# Reading a minibinder interface, one mutant at a time

A methionine lies between an isoleucine and a lysine on a helix of cyclic pyranopterin monophosphate synthase from Alphaproteobacteria. That helix and a nearby strand form the target site for an 88-residue minibinder. None of these binders has been made or assayed, so every structure and binding effect is a prediction.

Target: MNKKNFTHLDKSKSPQSVDVSNKKASLRTASAQGIIKFNNKSFQKILNLKSKKGDIIGVAVIAGIMAAKKTSDLIPLCHNIPIDDVKIKILTQKSSNSFKLICSVKTFAKTGVEMEALTGVTIACLTIYDMCKSLDKKASVEEIKLLKKSGGKSGEFTT

Starting binder: MLKVKISKNDGDDLIIEFSFPAPGPHAEPLAFLLIEIFKNGNYEGAEEELDKVYEEIIKEVDSDYSKKQVKNYLEGAKEMVKSFKENQ

A model of the two together, with the target as the first chain:
Amino acid sequence: MNKKNFTHLDKSKSPQSVDVSNKKASLRTASAQGIIKFNNKSFQKILNLKSKKGDIIGVAVIAGIMAAKKTSDLIPLCHNIPIDDVKIKILTQKSSNSFKLICSVKTFAKTGVEMEALTGVTIACLTIYDMCKSLDKKASVEEIKLLKKSGGKSGEFTT
Amino acid sequence: MLKVKISKNDGDDLIIEFSFPAPGPHAEPLAFLLIEIFKNGNYEGAEEELDKVYEEIIKEVDSDYSKKQVKNYLEGAKEMVKSFKENQ
Repeated sequence: MNKKNFTHLDKSKSPQSVDVSNKKASLRTASAQGIIKFNNKSFQKILNLKSKKGDIIGVAVIAGIMAAKKTSDLIPLCHNIPIDDVKIKILTQKSSNSFKLICSVKTFAKTGVEMEALTGVTIACLTIYDMCKSLDKKASVEEIKLLKKSGGKSGEFTT
Repeated sequence: MLKVKISKNDGDDLIIEFSFPAPGPHAEPLAFLLIEIFKNGNYEGAEEELDKVYEEIIKEVDSDYSKKQVKNYLEGAKEMVKSFKENQ
């Protein structure tokens, strides 16, 4: 889980004597989760429809990745950060009639990417909600939270 | 660089991992087309449609860096389509 610390790219080690405009970029990562829950009947239908209705998973992944890149357009105090890599993992949780999504973001930037991970996973969950709302009008998106972040001198954070 | 891994466990749980570049502003039409392809679940001819949209995009793109980013996205999109087509 914990990755190698990139101390040579730590933002707190940037040259500071006369640096007035630029922080030193470093490798930044963050992961966030979200859960979308359904009733049992609806969840079984969703599982059985995946090959017929196209791939709900594929649409959610693409939308989440796009949202991570557009986070500064949606969250007013976030800086515009070029995003290098977004990974979305989707686990079907049959025992709880839910999908668990994890959005992981990686980039070389002067600020962290935790808001990008949170935004990506949230929109991916909402996309699944939208595609499935005719089947389950009471589906819920739950447990949107940061799982971990890393980069800079402060090291890694996990929950 | 795109990597797509699709698997099922013994309980028919679908496990999908994507490592996928975020689209730059020039590649957004490819992302929207890719969304439509997955919404419809029809992958026949999808790579050709992606190529057509790509060709229109690069007519309007004026930097080699941006052209490379759009090309990288196209390649990832086609690989994603191929992977899902093969899993039908």

The binder's second strand pairs with the target's strand, while its first and third helices cover the target's helix. Each mutant is built from the best design so far and compared with it. Mutations are always in the binder.

## 1. Phe18Val

Binder Phe18 rests against target Val61 and pairs its backbone with target Ile88. If we introduce Phe18Val, does predicted binding go down?

Result: No, it goes up, and the mutation is kept. Val18 preserves both contacts, and binder Asp13, Ile15 and Phe84 gain others, though Ser19 loses a hydrogen bond. Compact, beta-branched valine probably suits this strand better than a ring.

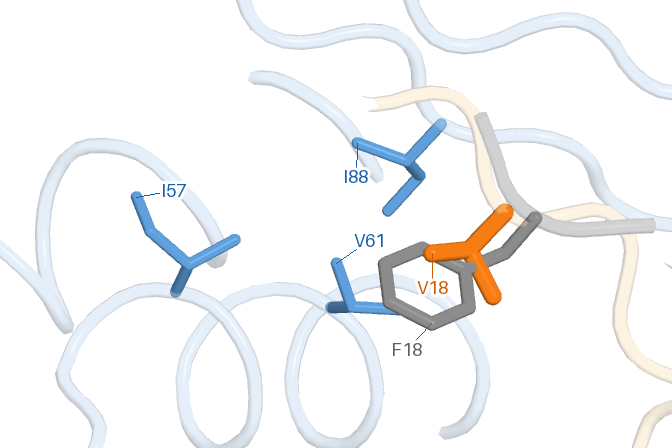
Phe18Val near target Ile57, Val61 and Ile88, with the old side chain gray, the new one orange and target residues blue. The close-ups each come from a single predicted structure, whose polar contacts are dashed; the text goes by what most predictions agree on, which may be fewer bonds.

## 2. Pro21Arg and Leu34Ile

Binder Pro21 only grazes target Ile65 and Asp84, while Leu34 leans on target Ile62. Do these mutations damage the predicted interface?

Result: Yes, binding likely suffers. Both new residues keep the same partners, and binder Lys39 even gains target Val59. The contacts do not explain the decline.

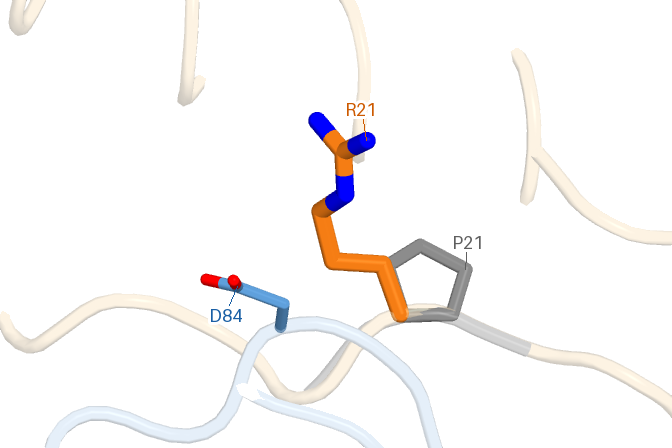
Pro21Arg near target Asp84.

## 3. Asp12Gly and Ile16Asp

Binder Asp12 hydrogen-bonds through its backbone to target Lys94. Ile16 touches target Ile57 and pairs with target Ile90. Is this mutant predicted to be better, worse or tied?

Result: Worse, and it cannot be placed reliably on the target. A charge beside greasy Ile57 is a plausible cause, though the two mutations are not separated here.

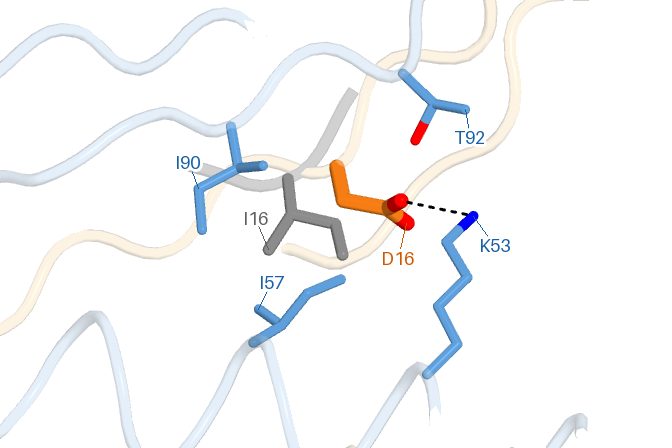
Ile16Asp near target Lys53, Ile57, Ile90 and Thr92.

## 4. Gln88Phe

Gln88, the binder's last residue, has no lasting partner on the target. With Gln88Phe, is the modelled complex more or less stable?

Result: More stable, so the mutation carries forward. Phe88 lies against target Lys53, Gly54 and Ile57, and binder Leu14 gains contact with target Thr92. The ring probably covers the flat surface that glycine leaves open.

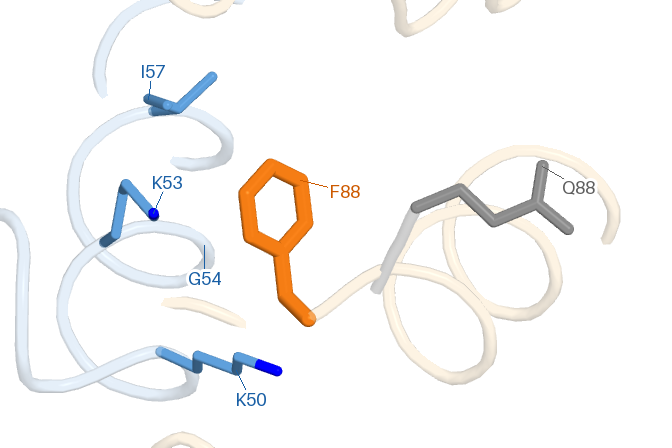
Gln88Phe near target Lys50, Lys53, Gly54 and Ile57, with the old binder laid onto the new pose.

## 5. Val18Thr

Binder Val18 touches target Val61 and pairs with target Ile88. Would you expect Val18Thr to destabilise the complex?

Result: Yes, it is likely destabilised. Thr18 keeps both contacts and adds a hydrogen bond to the Ile88 backbone. Threonine has nearly valine's shape, so the inferred cost is burying a hydroxyl in nonpolar surroundings, which the new bond does not repay.

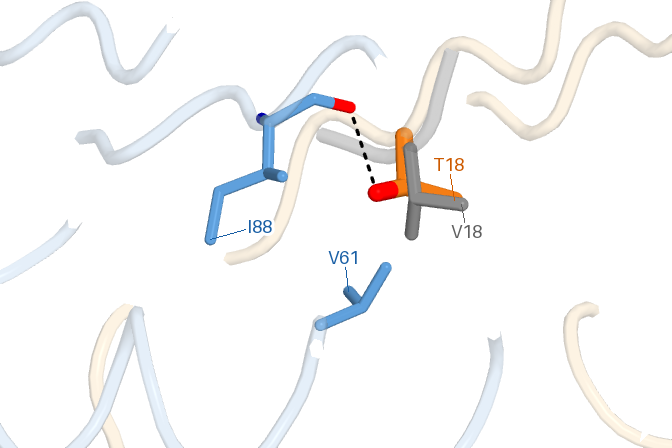
Val18Thr near target Val61 and Ile88.

## 6. Glu17Lys and Phe84Trp

Binder Glu17 forms a salt bridge with target Lys89, and Phe84 covers target Gly54, Ile57 and Gly58. If we introduce both mutations, does predicted binding go down?

Result: Yes, it drops sharply, and no dependable bound arrangement emerges. Lysine may repel its former partner, tryptophan may crowd the helix, or both.

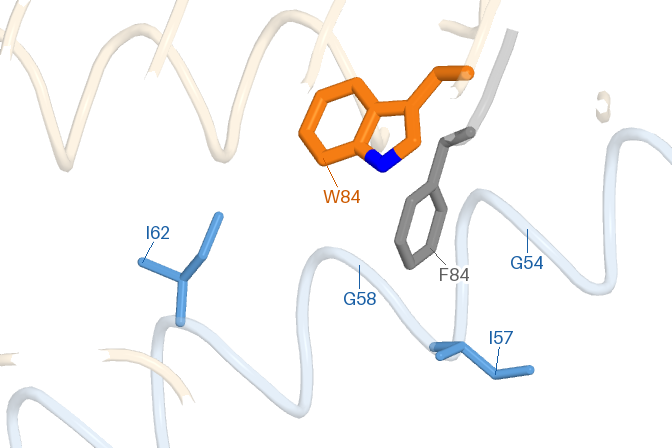
Phe84Trp near target Gly54, Ile57, Gly58 and Ile62, with the mutant laid onto the earlier design's pose.

## 7. Ala22Lys

Ala22, in a binder loop, sits against target Lys69. Does Ala22Lys damage the predicted interface?

Result: Yes, binding likely suffers. Lys22 touches target Lys69 and Ile83, but binder Pro23 leaves target Met66. The longer side chain may push the loop aside, and it also brings like charges together.

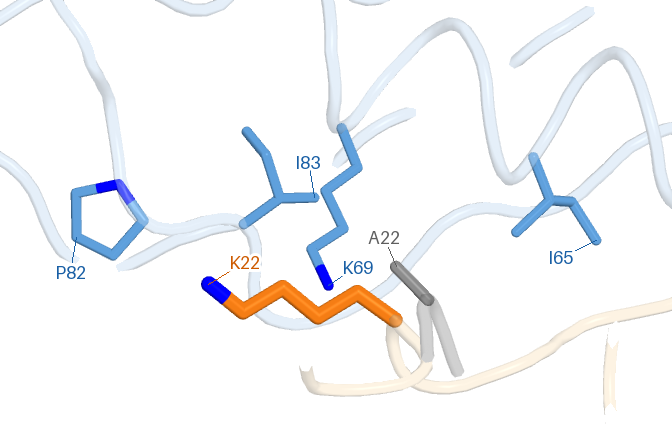
Ala22Lys near target Ile65, Lys69, Pro82 and Ile83.

## 8. Ile16Phe and Phe38Ser

Binder Ile16 meets target Ile57 and pairs with target Ile90, while Phe38 lies over target Gly58. Is the prediction for this mutant better, worse or a tie?

Result: Far worse, with no trustworthy model of the complex. A ring may overfill position 16, while serine probably leaves a gap at 38. Either could be responsible.

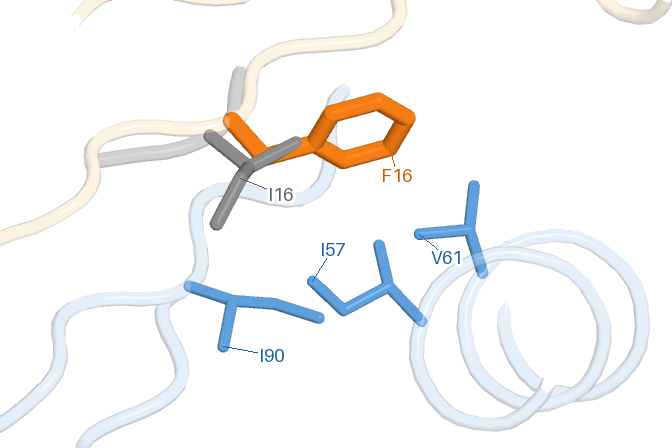
Ile16Phe near target Ile57, Val61 and Ile90.

## 9. Ala22Phe and Leu34Asn

Binder Ala22 contacts target Lys69, and Leu34 contacts target Ile62. With both mutated, is the modelled complex more or less stable?

Result: Much less stable, and the binder's position becomes uncertain. Phenylalanine may crowd the loop, and asparagine offers a polar amide to a nonpolar partner. Their effects cannot be told apart.

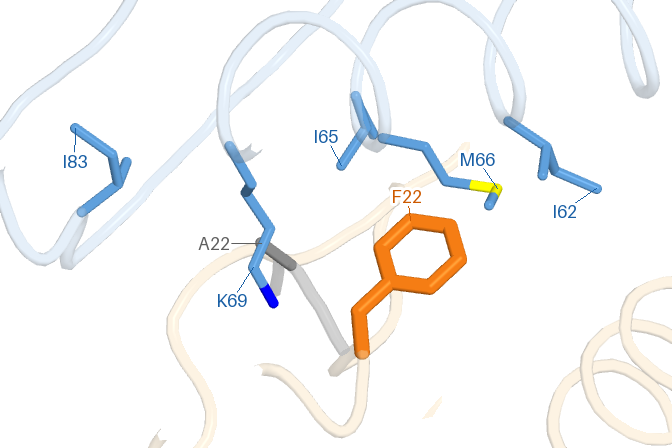
Ala22Phe near target Ile62, Ile65, Met66, Lys69 and Ile83.

## 10. Asn9Ala and Leu34Phe

Binder Asn9 just brushes target Leu91, and Leu34 rests on target Ile62. Would you expect these mutations to destabilise the complex?

Result: Yes, it is likely destabilised a great deal, and the model offers no reliable placement. Position 34 may need leucine's particular shape, since mutants with isoleucine, asparagine and phenylalanine all fare worse. Each carries a second mutation, however, so this remains an inference.

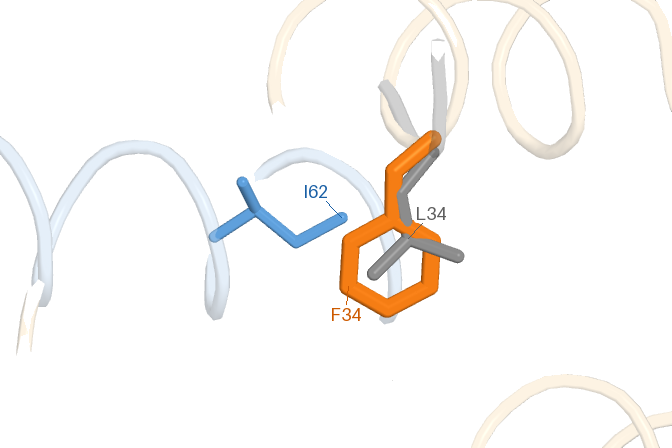
Leu34Phe near target Ile62.

## 11. Ile16Val

Binder Ile16 presses against target Ile57 and pairs with target Ile90. If we introduce Ile16Val, does predicted binding go down?

Result: No, it goes up, and this becomes the best design so far. Val16 keeps both contacts, and binder Glu17 gains a salt bridge with target Lys87, although Asp13 and Phe88 lose some packing. A small nonpolar residue may let the strands settle together, consistent with the poorer aspartate and phenylalanine mutants.

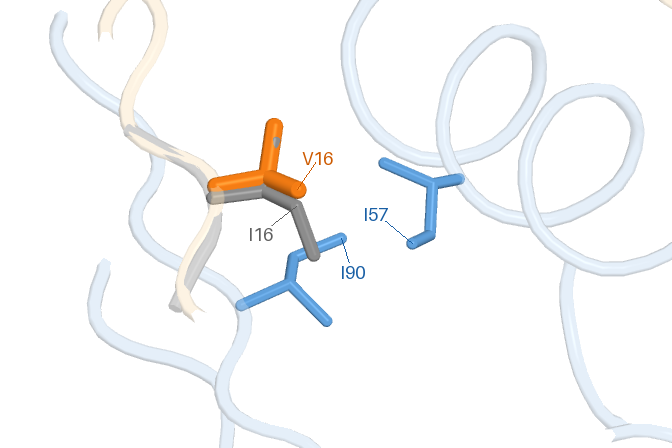
Ile16Val near target Ile57 and Ile90.

## 12. Leu14Tyr and Lys39Glu

Binder Leu14 both touches and hydrogen-bonds to target Thr92. Lys39 is only loosely in reach of target Asp55 and Val59. Do these mutations damage the predicted interface?

Result: Yes, binding likely suffers badly. Tyr14 meets target Lys53 and keeps only its backbone pairing with Thr92. Binder Gly11 gains a bond to target Lys94, but Asp12 and Asp13 lose theirs, and Ile15 leaves target Leu91. Tyrosine may unsettle the strand's end, while Glu39, still marginal, could repel Asp55.

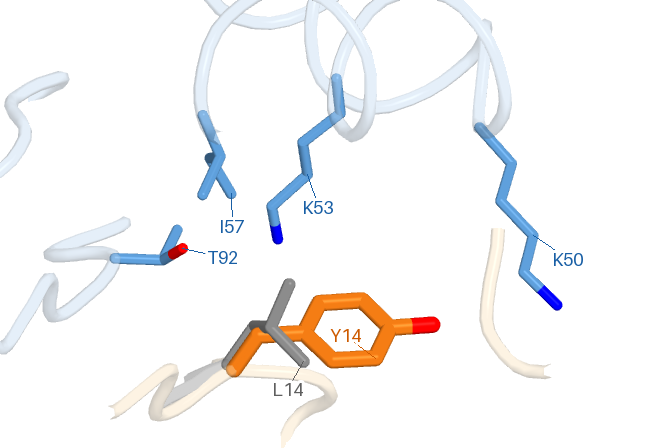
Leu14Tyr near target Lys50, Lys53, Ile57 and Thr92.

## 13. Asp13Ser and Ala22Val

Binder Asp13 touches target Thr92 and hydrogen-bonds to the backbone of target Lys94. Ala22 adjoins target Lys69. Is this mutant predicted to be better, worse or tied?

Result: Far worse. Ser13 bonds to the Thr92 backbone instead, and binder Leu14 and Ile15 lose contacts. Val22 adds target Ile83, and binder Glu28 gains a salt bridge with Lys69. A loosened strand end or a crowded loop could outweigh those gains.

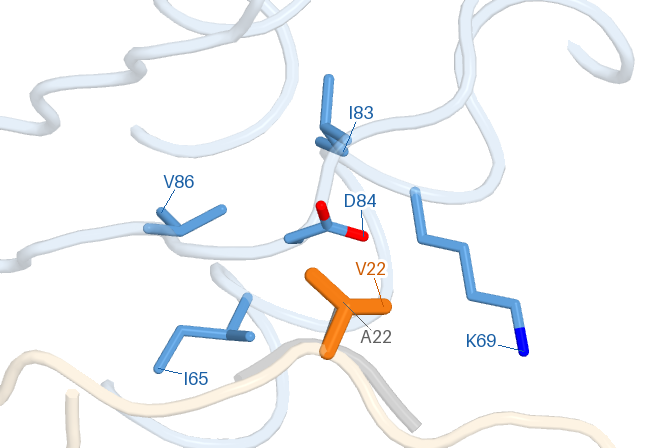
Ala22Val near target Ile65, Lys69, Ile83, Asp84 and Val86.

## 14. Asp12Gly and Ser19Thr

Binder Asp12 holds target Lys94 by a backbone hydrogen bond and a salt bridge, while Ser19 touches target Lys87. With both mutated, is the modelled complex more or less stable?

Result: More stable, and both mutations are kept. Gly12 retains the backbone bond without the salt bridge, Thr19 meets target Asp85, and binder Glu17 now lies against Lys87. Threonine's preference for strands or glycine's flexibility may help. Since Asp12Gly is tolerated here, Ile16Asp is the likelier problem in mutant 3.

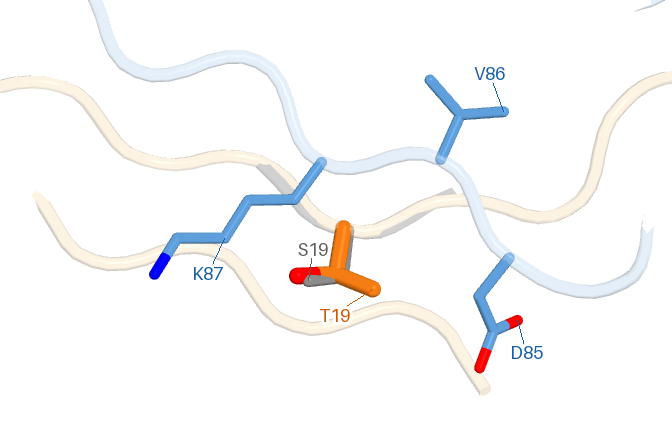
Ser19Thr near target Asp85, Val86 and Lys87.

## 15. Asn87Asp

Asn87, ending the binder's third helix, makes only glancing contact with target Lys50. Would you expect Asn87Asp to destabilise the complex?

Result: No, stability likely stays about the same, and the mutation is not kept. Asp87 remains at the fringe, and binder Phe20 loses contact with target Ile65. The new charge is probably too exposed to matter much.

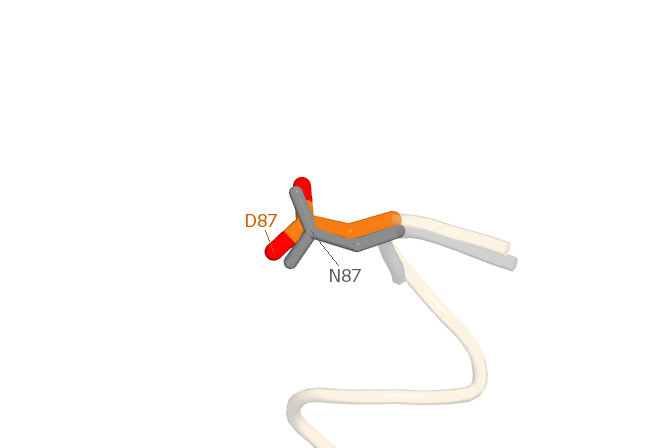
Asn87Asp, with no target residue close enough to be drawn.

## 16. Glu28Ala

Glu28, on the binder's first helix, forms a salt bridge with target Lys70. If we introduce Glu28Ala, does predicted binding go down?

Result: Yes, it drops. Ala28 finds no consistent partner. With nothing else mutated, the lost charge pair is the likely reason.

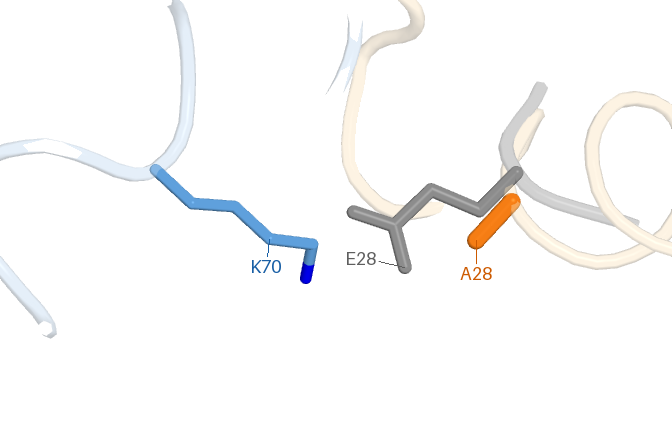
Glu28Ala near target Lys70.

## 17. Gly12Pro

Binder Gly12 hydrogen-bonds through its backbone to target Lys94. Does Gly12Pro damage the predicted interface?

Result: Yes, binding likely suffers greatly. Pro12 trades that bond for contact with target Leu91. Binder Leu14 and Glu17 lose contacts too, though Tyr43 gains a hydrogen bond to target Asp55. Proline's rigid ring probably distorts a backbone geometry that both aspartate and glycine allow.

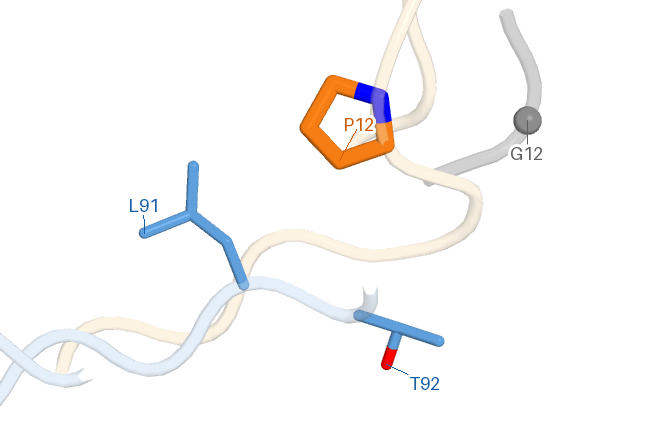
Gly12Pro near target Leu91 and Thr92, with the old binder laid onto the new pose.

## 18. Asp10Lys and Phe20Met

Asp10, in a binder loop, has no regular target contact. Phe20 touches target Ile62 and Ile65 and pairs with target Val86. Is the prediction for this mutant better, worse or a tie?

Result: Better, and both mutations are kept. Met20 retains Ile65 and the backbone pairing but gives up Ile62, while Lys10 stays unengaged. Flexible methionine may fit more easily than a ring, but an indirect effect of Lys10 cannot be excluded.

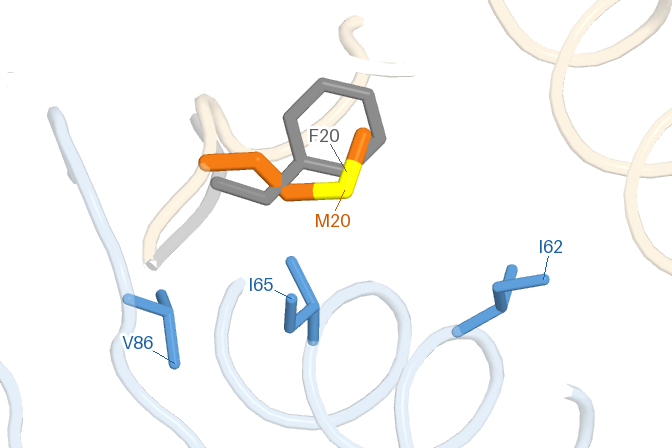
Phe20Met near target Ile62, Ile65 and Val86.

## What this target wants from a binder

Mutant 18 is the best design overall, predicted to bind far better than the start and with a confidently modelled interface. It carries Asp10Lys, Asp12Gly, Ile16Val, Phe18Val, Ser19Thr, Phe20Met and Gln88Phe.

Final binder: MLKVKISKNKGGDLIVEVTMPAPGPHAEPLAFLLIEIFKNGNYEGAEEELDKVYEEIIKEVDSDYSKKQVKNYLEGAKEMVKSFKENF

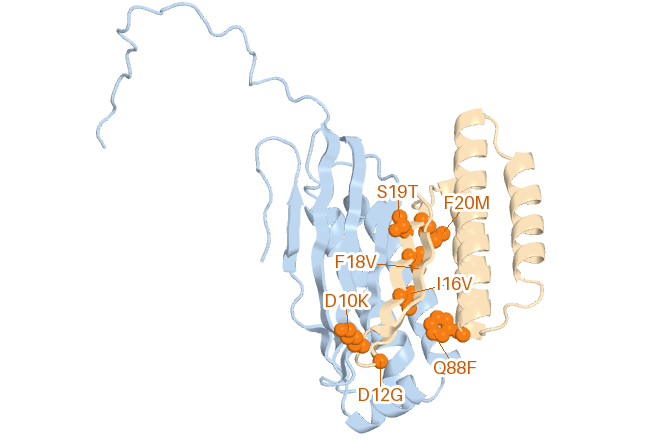
The final complex, with the target pale blue, the binder pale orange and side chains that differ from the start as orange spheres.

The predictions favor a binder strand whose residues 14, 16, 18 and 20 pair with target Thr92, Ile90, Ile88 and Val86. Facing target Ile57 and Val61, positions 16 and 18 do best with small, nonpolar valine. Methionine at 20 and threonine at 19 fit well, though neither is tested alone.

Over the target's helix, the favored design keeps a nonpolar cover: binder Leu34 and Ile35 on Ile62, Ala31 and Phe32 on Met66, and Phe38, Met80 and Phe84 around Gly58. A phenylalanine at 88 extends that cover at target Gly54. At the edges, binder Glu28 complements target Lys70, and Glu17 faces target Lys87 and Lys89.

The predictions argue against proline at binder position 12, a polar side chain at 18, lysine at 22 and removing the charge at 28. Less certainly, because the mutations come in pairs, they discourage charge at 16, a reversed charge at 17, extra bulk at 14, 16, 22 or 84, and replacing Asp13, Leu34 or Phe38.